User: The target is a DUF6221 family protein from Micromonospora, possibly a single domain of it.

Target sequence: MTDDFTPWLRARLDAREALARAAATEYPGGSGLHWEARNGSVTPTNPVDSNPVADAAGWGSLGDATAAHIADNDPARVLAAVAATRRRVDLHQPVTLRKGGGADYFVTARVCMTCGGSDASFNDGTPAMRAAAYPCPTLRLEALPYATHPGYRPEWSTQ

Starting minibinder: MDYREVVFRMIRAVDEEDDNEDQDELYNQAVIAGMKVLYLSQTGDDDGAERVFKKMIKVIKKLQ

A model of the two together, with the target as the first chain:
């Protein structure tokens, strides 16, 4: 059985990373990684004399809350969030238990290697465990920000 | 020891080598042992992780 959750989520992370890096590289030397709100606009933090990241059209200024929100979501923040999610994907990788093995017949054939281990046990000659279904609850939460993207499957959001 | 990379590599190798259903029970035993190794390592029980890892190796040898 093909695992379509993991490659789908990784593609979302890759796309988000690519956008953050592209935005940052519009400023020389990676100086666009960090933003600050200042005087009704958003600018790179270093160097401070660069063109604004965001400004109001024409004659206005960004509201203080809007500018602060934009600055708080700079490329460095996005890259850190993507990196954390990738680490969680790597920690919660799927494995397929084969039909008729030591696994409980009532669980899915695909389990999270990390979530399943807390119930793992060895019996005489045959390990027994309750398997955690993949995608596991942790990864389902990580996928929620992308629930409006093409290919998201409603069964991944079990509540 | 960093069990995560080793455990995943060992399971991948066994899964790719043979899909003979007569060995599905041993394969599942190897997977379940690997899951236990990772759990014990993550919760700080390195001695337990090593003991279960040795059992995992024994199961994998029966598959080969």
């Amino acid at each position: 059985m093909t695992d379509d959750f993991t490659p789908w989520l990784r593609a979302r992370l890759d796309a988000r990373e690519a956008l953050a890096r592209a935005a940052a590289t519009e400023y020389p030397g990676g100086s666009g990684l960090h933003w600050e709100a200042r005087n009704g606009s958003v600018t790179p933090t270093n160097p401070v004399d660069s063109n604004p990241v965001a400004d109001a059209a024409g004659w206005g200024s960004l509201g203080d809350a809007t500018a602060a929100h934009i600055a708080d979501n700079d490329p460095a923040r996005v890259l850190a969030a993507v990196a954390a999610t990738r680490r969680r994907v790597d920690l919660h990788q799927p494995v397929t238990l084969r039909k008729g093995g030591g696994a409980d017949y009532f669980v899915t054939a695909r389990v999270c290697m990390t979530c399943g281990g807390s119930d793992a046990s060895f019996n005489d000659g045959t390990p027994a465990m309750r398997a955690a279904a993949y995608p596991c609850p942790t990864l389902r939460l990580e996928a929620l920000p992308y629930a409006t993207h093409p290919g998201y499957r409603p069964e991944w959001s079990t509540q | 020891m960093d069990y995560r990379e080793v455990v995943f590599r060992m399971i991948r190798a066994v899964d790719e080598e043979d899909d003979n259903e007569d060995q599905d029970e041993l394969y599942n035993q190897a997977v379940i042992a690997g899951m236990k190794v990772l759990y014990l390592s993550q919760t700080g029980d390195d001695d337990g992780a090593e003991r279960v890892f040795k059992k995992m190796i024994k199961v994998i040898k029966k598959l080969q």

Advisor: All the structures and outcomes here are computed predictions, untested by experiment.

User: The first mutant of the binder is Glu25Arg + Lys55Pro. Glu25 rests against the target's Gly101, and Lys55 has no lasting contact. What happens?

Advisor: The pair is predicted to destabilize the complex, so the starting design remains the incumbent. The mutant has no reliable placement on the target. Proline may disrupt the binder's third helix, though the arginine could also be responsible.

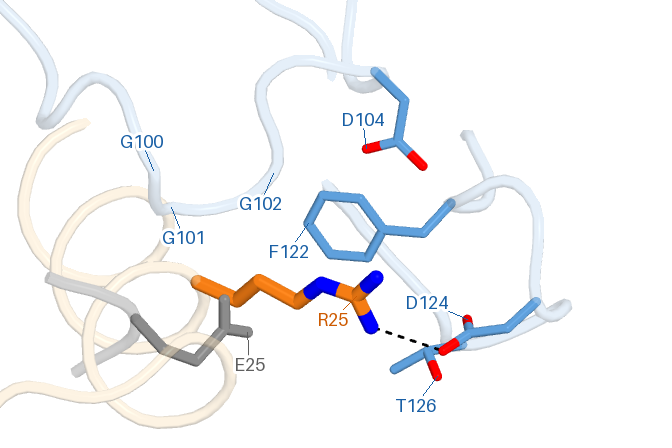
Glu25Arg near the target's Gly100, Gly101 and Gly102, with the old side chain gray, the new one orange and target residues blue. The close-ups each come from a single predicted structure, whose polar contacts are dashed; a bond that most other predictions lack is treated as absent in the text.

User: What about Asp15Glu + Glu25Leu? Asp15 forms a salt bridge with the target's Arg98, and Glu25 lies against its Gly101.

Advisor: Together they are predicted to boost binding, and both enter the incumbent. Glu15 hydrogen-bonds to Arg98 through its backbone, while Asp18 loses such a bond. Leu25 still covers Gly101, and the binder's Arg12 gains a bond to the target's Pro94 backbone. A nonpolar side chain may suit the bare glycine surface better than a charged one.

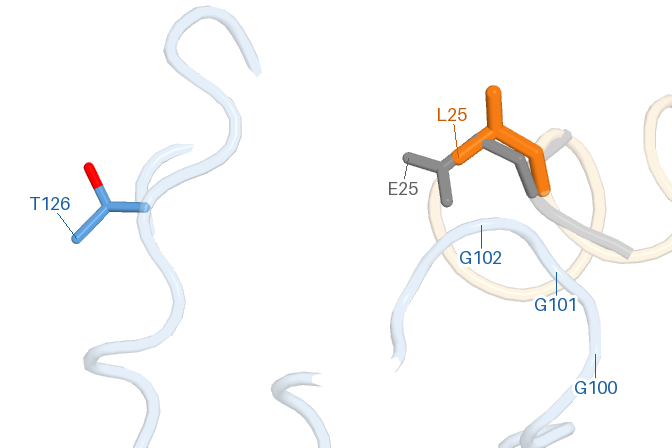
Glu25Leu beside the target's Gly100, Gly101, Gly102 and Thr126.

User: Next is Lys36Leu + Leu38Arg. Lys36 has no consistent partner, and Leu38 leans on the target's Met113.

Advisor: This mutant is predicted to diminish binding sharply and is dropped. Its position on the target is uncertain, but a long, charged arginine is plausibly a poor neighbor for methionine.

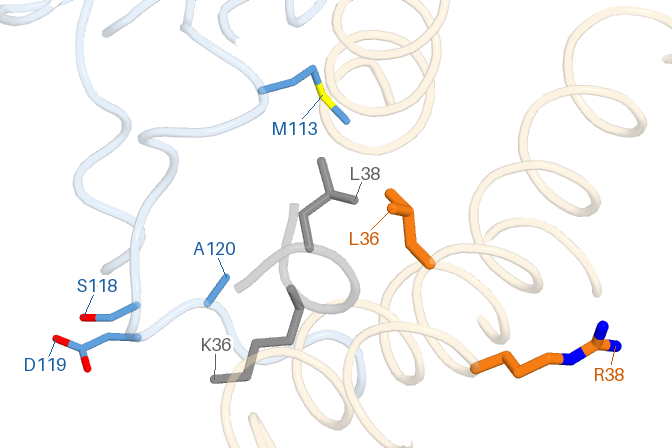
Leu38Arg + Lys36Leu laid onto the earlier pose, near the target's Met113, Ser118, Asp119 and Ala120.

User: And Tyr27Asn + Val31Pro? Tyr27 lies along the target's Arg98, and Val31 sits against its Val95 and Leu97.

Advisor: They are predicted to destabilize the complex severely, so the incumbent stands. No dependable binding arrangement emerges. Proline lacks the backbone hydrogen a helix needs and probably distorts the second helix, while asparagine gives up the ring beside Arg98.

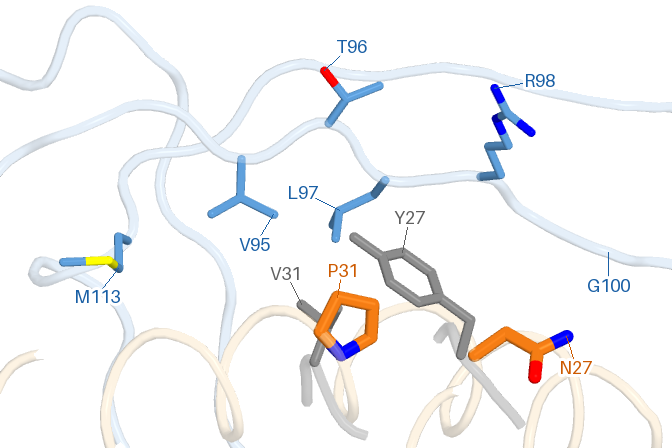
Val31Pro + Tyr27Asn by the target's Val95, Leu97, Arg98 and Met113.

User: How does Phe8Leu + Gln29Tyr fare? Phe8 touches the target's Gln93 and Met113, while Gln29 holds no regular contact.

Advisor: It is predicted to diminish binding greatly, and neither change stays. The binder shifts: Tyr29 meets the target's Met129, Leu8 loses steady contact, and the hydrogen bonds from Arg12 and Glu15 disappear. Leucine may lack the reach needed here, or tyrosine may pull the binder out of place.

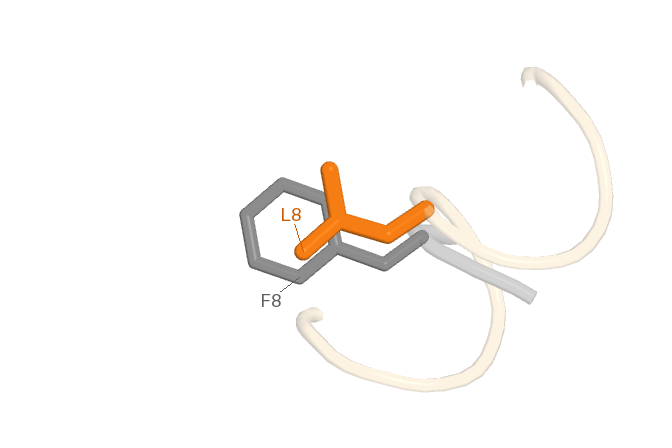
Phe8Leu with the old binder laid onto the new pose, and no target residue near enough to draw.

User: Consider Arg4His + Ile32Phe. In the incumbent, Arg4 touches the target's Leu91, and Ile32 its Phe106.

Advisor: This combination is predicted to stabilize the complex and becomes the incumbent. His4 keeps the Leu91 contact and hydrogen-bonds to that residue's backbone and to the target's Thr114. Phe32 settles against the target's Leu97 and Met129, and the binder's Ile11 and Met35 gain nonpolar contacts. The larger ring probably fills a hydrophobic patch better, though either change could drive the gain.

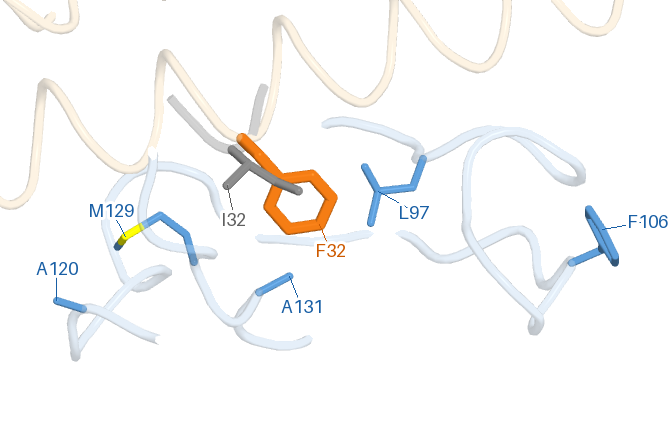
Ile32Phe among the target's Leu97, Phe106, Met129 and Ala131.

User: What of Arg12Ser + Glu17Phe? Arg12 hydrogen-bonds to the target's Gln93 and Pro94 backbone, and Glu17 grazes its Arg98.

Advisor: These changes are predicted to diminish binding and are discarded. Ser12 loses both bonds and Phe17 remains marginal, although the binder's Tyr27, Ala33 and Lys36 find new contacts. The lost bonds need not be the cause, since an exposed phenylalanine in an acidic loop could itself be costly.

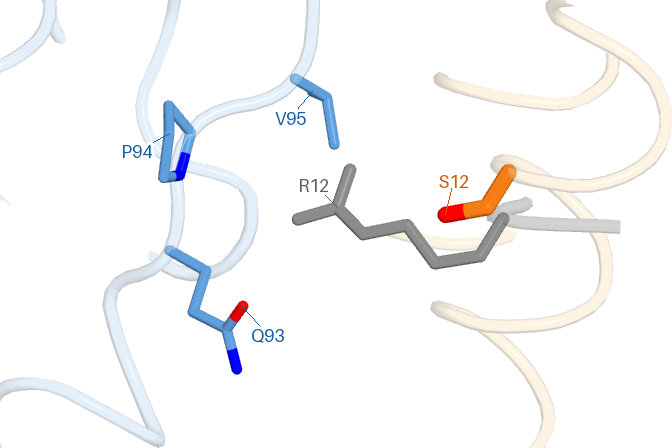
Arg12Ser beside the target's Gln93, Pro94 and Val95.

User: Now Phe8Met + Glu15Gln. Phe8 contacts the target's Gln93, Val95 and Met113, and Glu15's backbone bonds to its Arg98.

Advisor: Predicted binding is essentially unchanged, so the incumbent holds. Met8 retains Gln93 and Met113, while Gln15 only brushes Arg98. Elsewhere a few contacts come and go. Long, flexible methionine seems able to stand in for the ring.

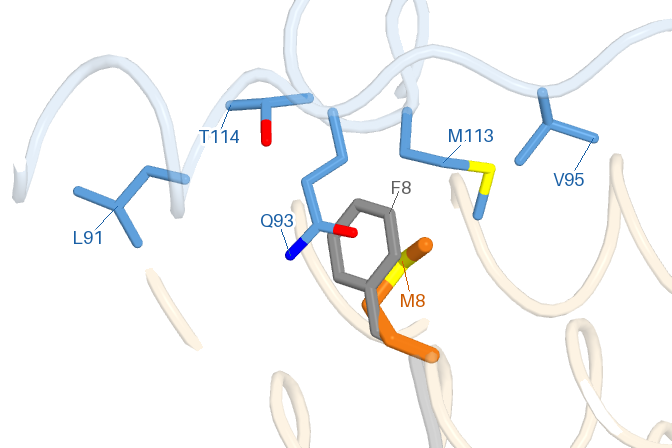
Phe8Met near the target's Leu91, Gln93, Val95 and Met113.

User: What does Tyr27Phe + Leu38Asn do? Tyr27 flanks the target's Arg98, and Leu38 rests on its Met113.

Advisor: It leaves the complex's predicted stability about where it was and is not adopted. Phe27 keeps Arg98 and adds the target's Val95. Asn38 only skims Met113 and Thr114, and the binder's His4 loses its hydrogen bonds. Gains and losses may cancel, but position 38 apparently tolerates a small neutral residue.

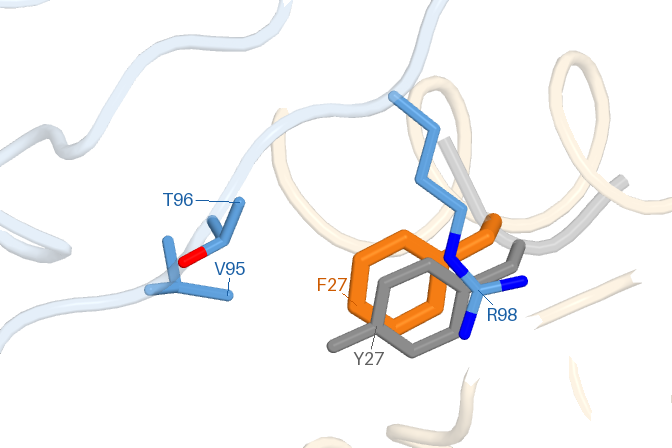
Tyr27Phe beside the target's Val95, Thr96 and Arg98.

User: And Glu21Tyr + Gly34Val? Glu21 just reaches the target's Gly100, and Gly34 just reaches its Met113.

Advisor: The mutant is predicted to destabilize the complex drastically and is set aside. It cannot be placed with confidence, so any explanation is tentative. Gly34 may let the helix approach Met113 closely, leaving no room for a branched side chain.

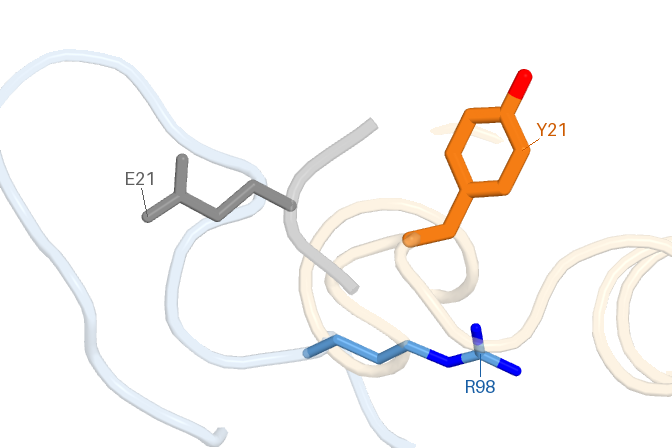
Glu21Tyr laid onto the earlier pose, near the target's Arg98.

User: Take Asp18Trp + Val31Leu. Asp18 hardly contacts the target's Arg98, and Val31 nestles among its Val95, Leu97 and Met113.

Advisor: The incumbent survives, as this pair is predicted to diminish binding. Trp18 lies against Arg98, but Leu31 loses Met113. The binder's His4 and Glu15 each lose a hydrogen bond, and its Met35 leaves the target's Ala131. The site may fit compact valine best, though removing an acid near Arg98 could also matter.

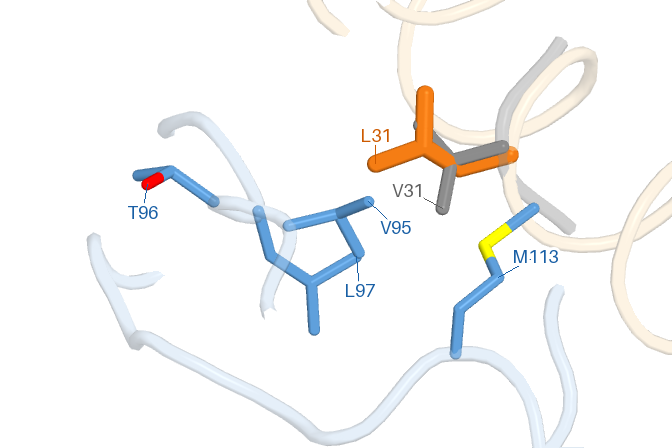
Val31Leu among the target's Val95, Thr96, Leu97 and Met113.

User: What about Tyr27Phe + Lys36Ser? Tyr27 lies against the target's Arg98, and Lys36 brushes its Asp119 and Ala120.

Advisor: This pairing is predicted to boost binding, and both changes carry forward. Phe27 again adds the target's Val95, and Ser36 hydrogen-bonds to its Ser118 backbone. The binder's Leu40 gains a contact and Ile11 loses one. A short side chain at 36 may let the helix sit closer, but Phe27 could share the credit.

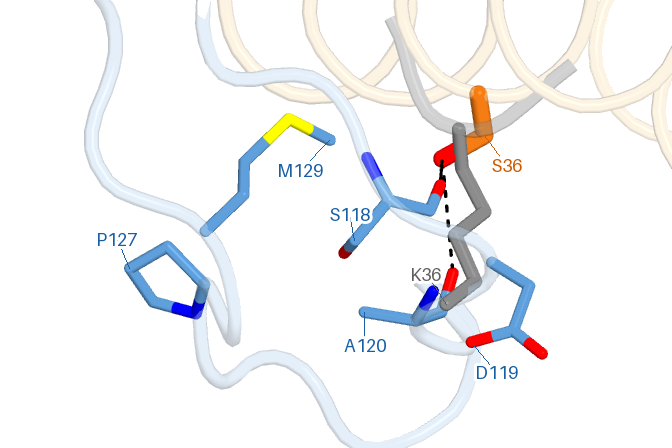
Lys36Ser near the target's Ser118, Asp119, Pro127 and Met129.

User: Next comes Asp18Ser + Tyr39Ser. Asp18 is at the fringe of the target's Arg98, and Tyr39 covers its Gly117, Ser118 and Asp119.

Advisor: They are predicted to destabilize the complex and are not kept. Ser18 gains a backbone hydrogen bond to Arg98, but Ser39 reaches only Gly117. Losing the ring's broad cover probably outweighs one bond, although this mutant also removes the acid at 18.

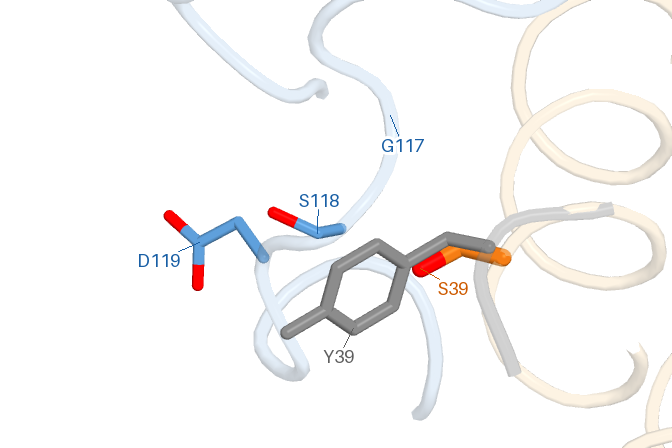
Tyr39Ser beside the target's Gly117, Ser118 and Asp119.

User: How about Arg12Ala + Val52Ile? Arg12 bonds to the target's Gln93 and Pro94, and Val52 has no stable partner.

Advisor: Predicted binding hardly moves, and the incumbent stays. Neither new side chain holds a contact, so Arg12's bonds look dispensable. The earlier setback with Arg12Ser + Glu17Phe may instead reflect the phenylalanine, or serine's weaker helix preference.

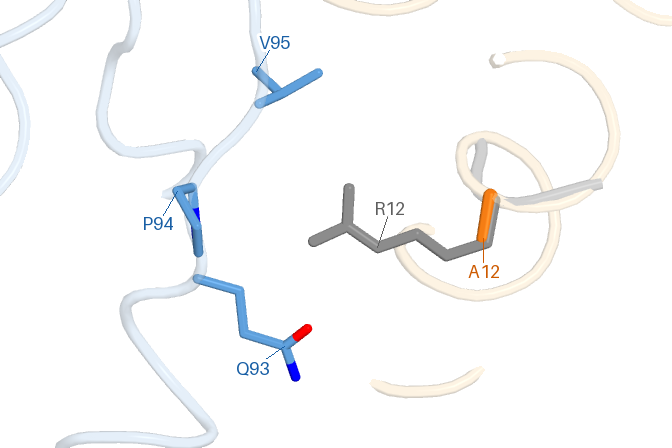
Arg12Ala by the target's Gln93, Pro94 and Val95.

User: And Val31Tyr + Lys55Trp? Val31 contacts the target's Val95 and Leu97, while Lys55 grazes its Phe122 and Asn123.

Advisor: A steep loss: the pair is predicted to diminish binding heavily and is rejected. No trustworthy arrangement of the complex appears. Tyrosine is probably too large for the valine site, in keeping with the leucine mutant, though tryptophan may contribute.

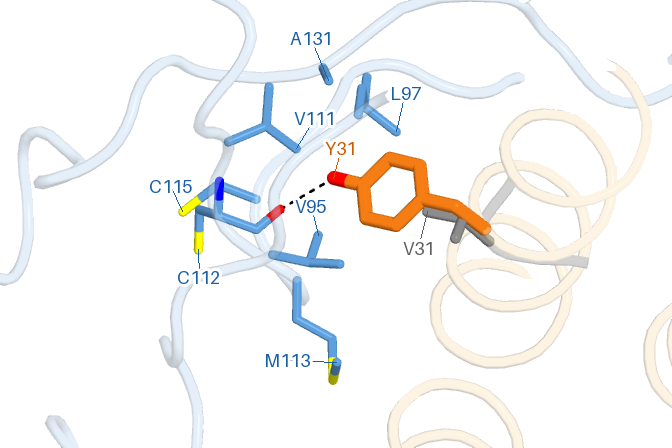
Val31Tyr among the target's Val95, Leu97, Val111 and Met113.

User: What happens with Phe8Met + Glu21Pro? Phe8 meets the target's Gln93 and Met113, and Glu21 lightly touches its Gly100.

Advisor: The mutant is predicted to stabilize the complex and takes over as incumbent. Both new residues keep the old contacts. The binder's Ile11 gains the target's Val95 and Met113, and Asp24 gains Gly100, while Ser36 loses its hydrogen bond and Phe32 loses Pro127. Proline near the start of a helix may steady it, and methionine may make room for Ile11, but their effects are not separated.

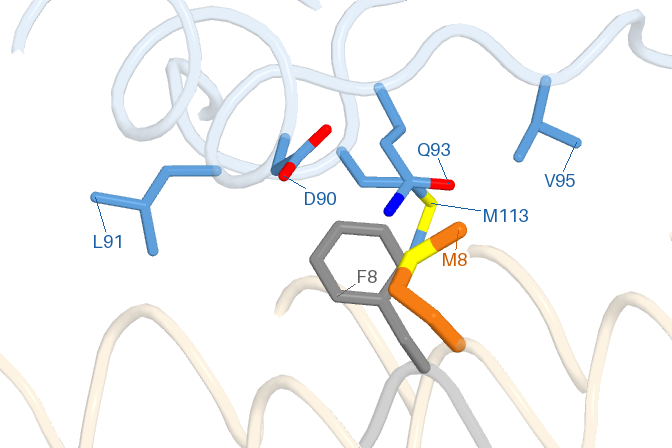
Phe8Met near the target's Asp90, Leu91, Gln93, Val95 and Met113.

User: Which design is best overall?

Advisor: That last incumbent, carrying Arg4His + Phe8Met + Asp15Glu + Glu21Pro + Glu25Leu + Tyr27Phe + Ile32Phe + Lys36Ser. It is predicted to boost binding greatly over the start, with a confidently modelled interface.

Final sequence: MDYHEVVMRMIRAVEEEDDNPDQDLLFNQAVFAGMSVLYLSQTGDDDGAERVFKKMIKVIKKLQ

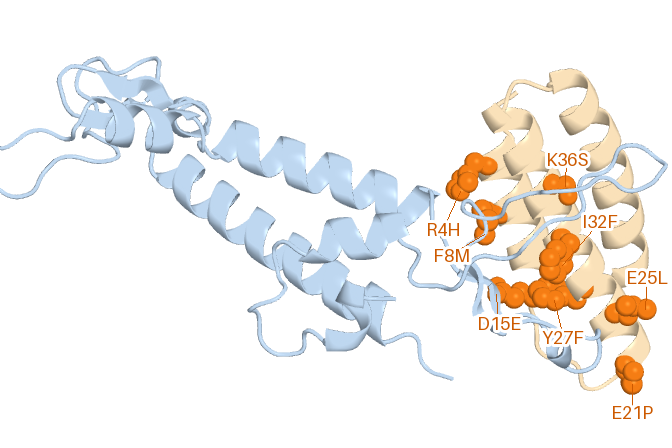
The final complex, with the target pale blue, the binder pale orange and side chains that differ from the start as orange spheres.

User: What does this target want from a binder?

Advisor: The predictions favor a nonpolar helical face over the target's Val95, Leu97, Met113 and Met129. On the binder, that means compact valine at 31, phenylalanine at 27 and 32, and methionine at 35, supported by Met8 and Ile11 from the first helix.

Around that core, the binder's Asp24 forms a salt bridge with the target's Arg98, and Asn28 bonds to the backbone of Arg98 and Gly101. Neither was varied. The favored design also has His4 at the target's Leu91, Leu25 over Gly101, a broad Tyr39 over Gly117 and Ser118, and a small Ser36. Binder positions 12 and 38 seem more forgiving.

The predictions argue against proline within a helix, though it is accommodated near the start at 21. They also disfavor added bulk at 31 or 34, arginine at 38, a small residue at 39 and replacing Asp18. Because every change came paired with another, each of these preferences remains an inference.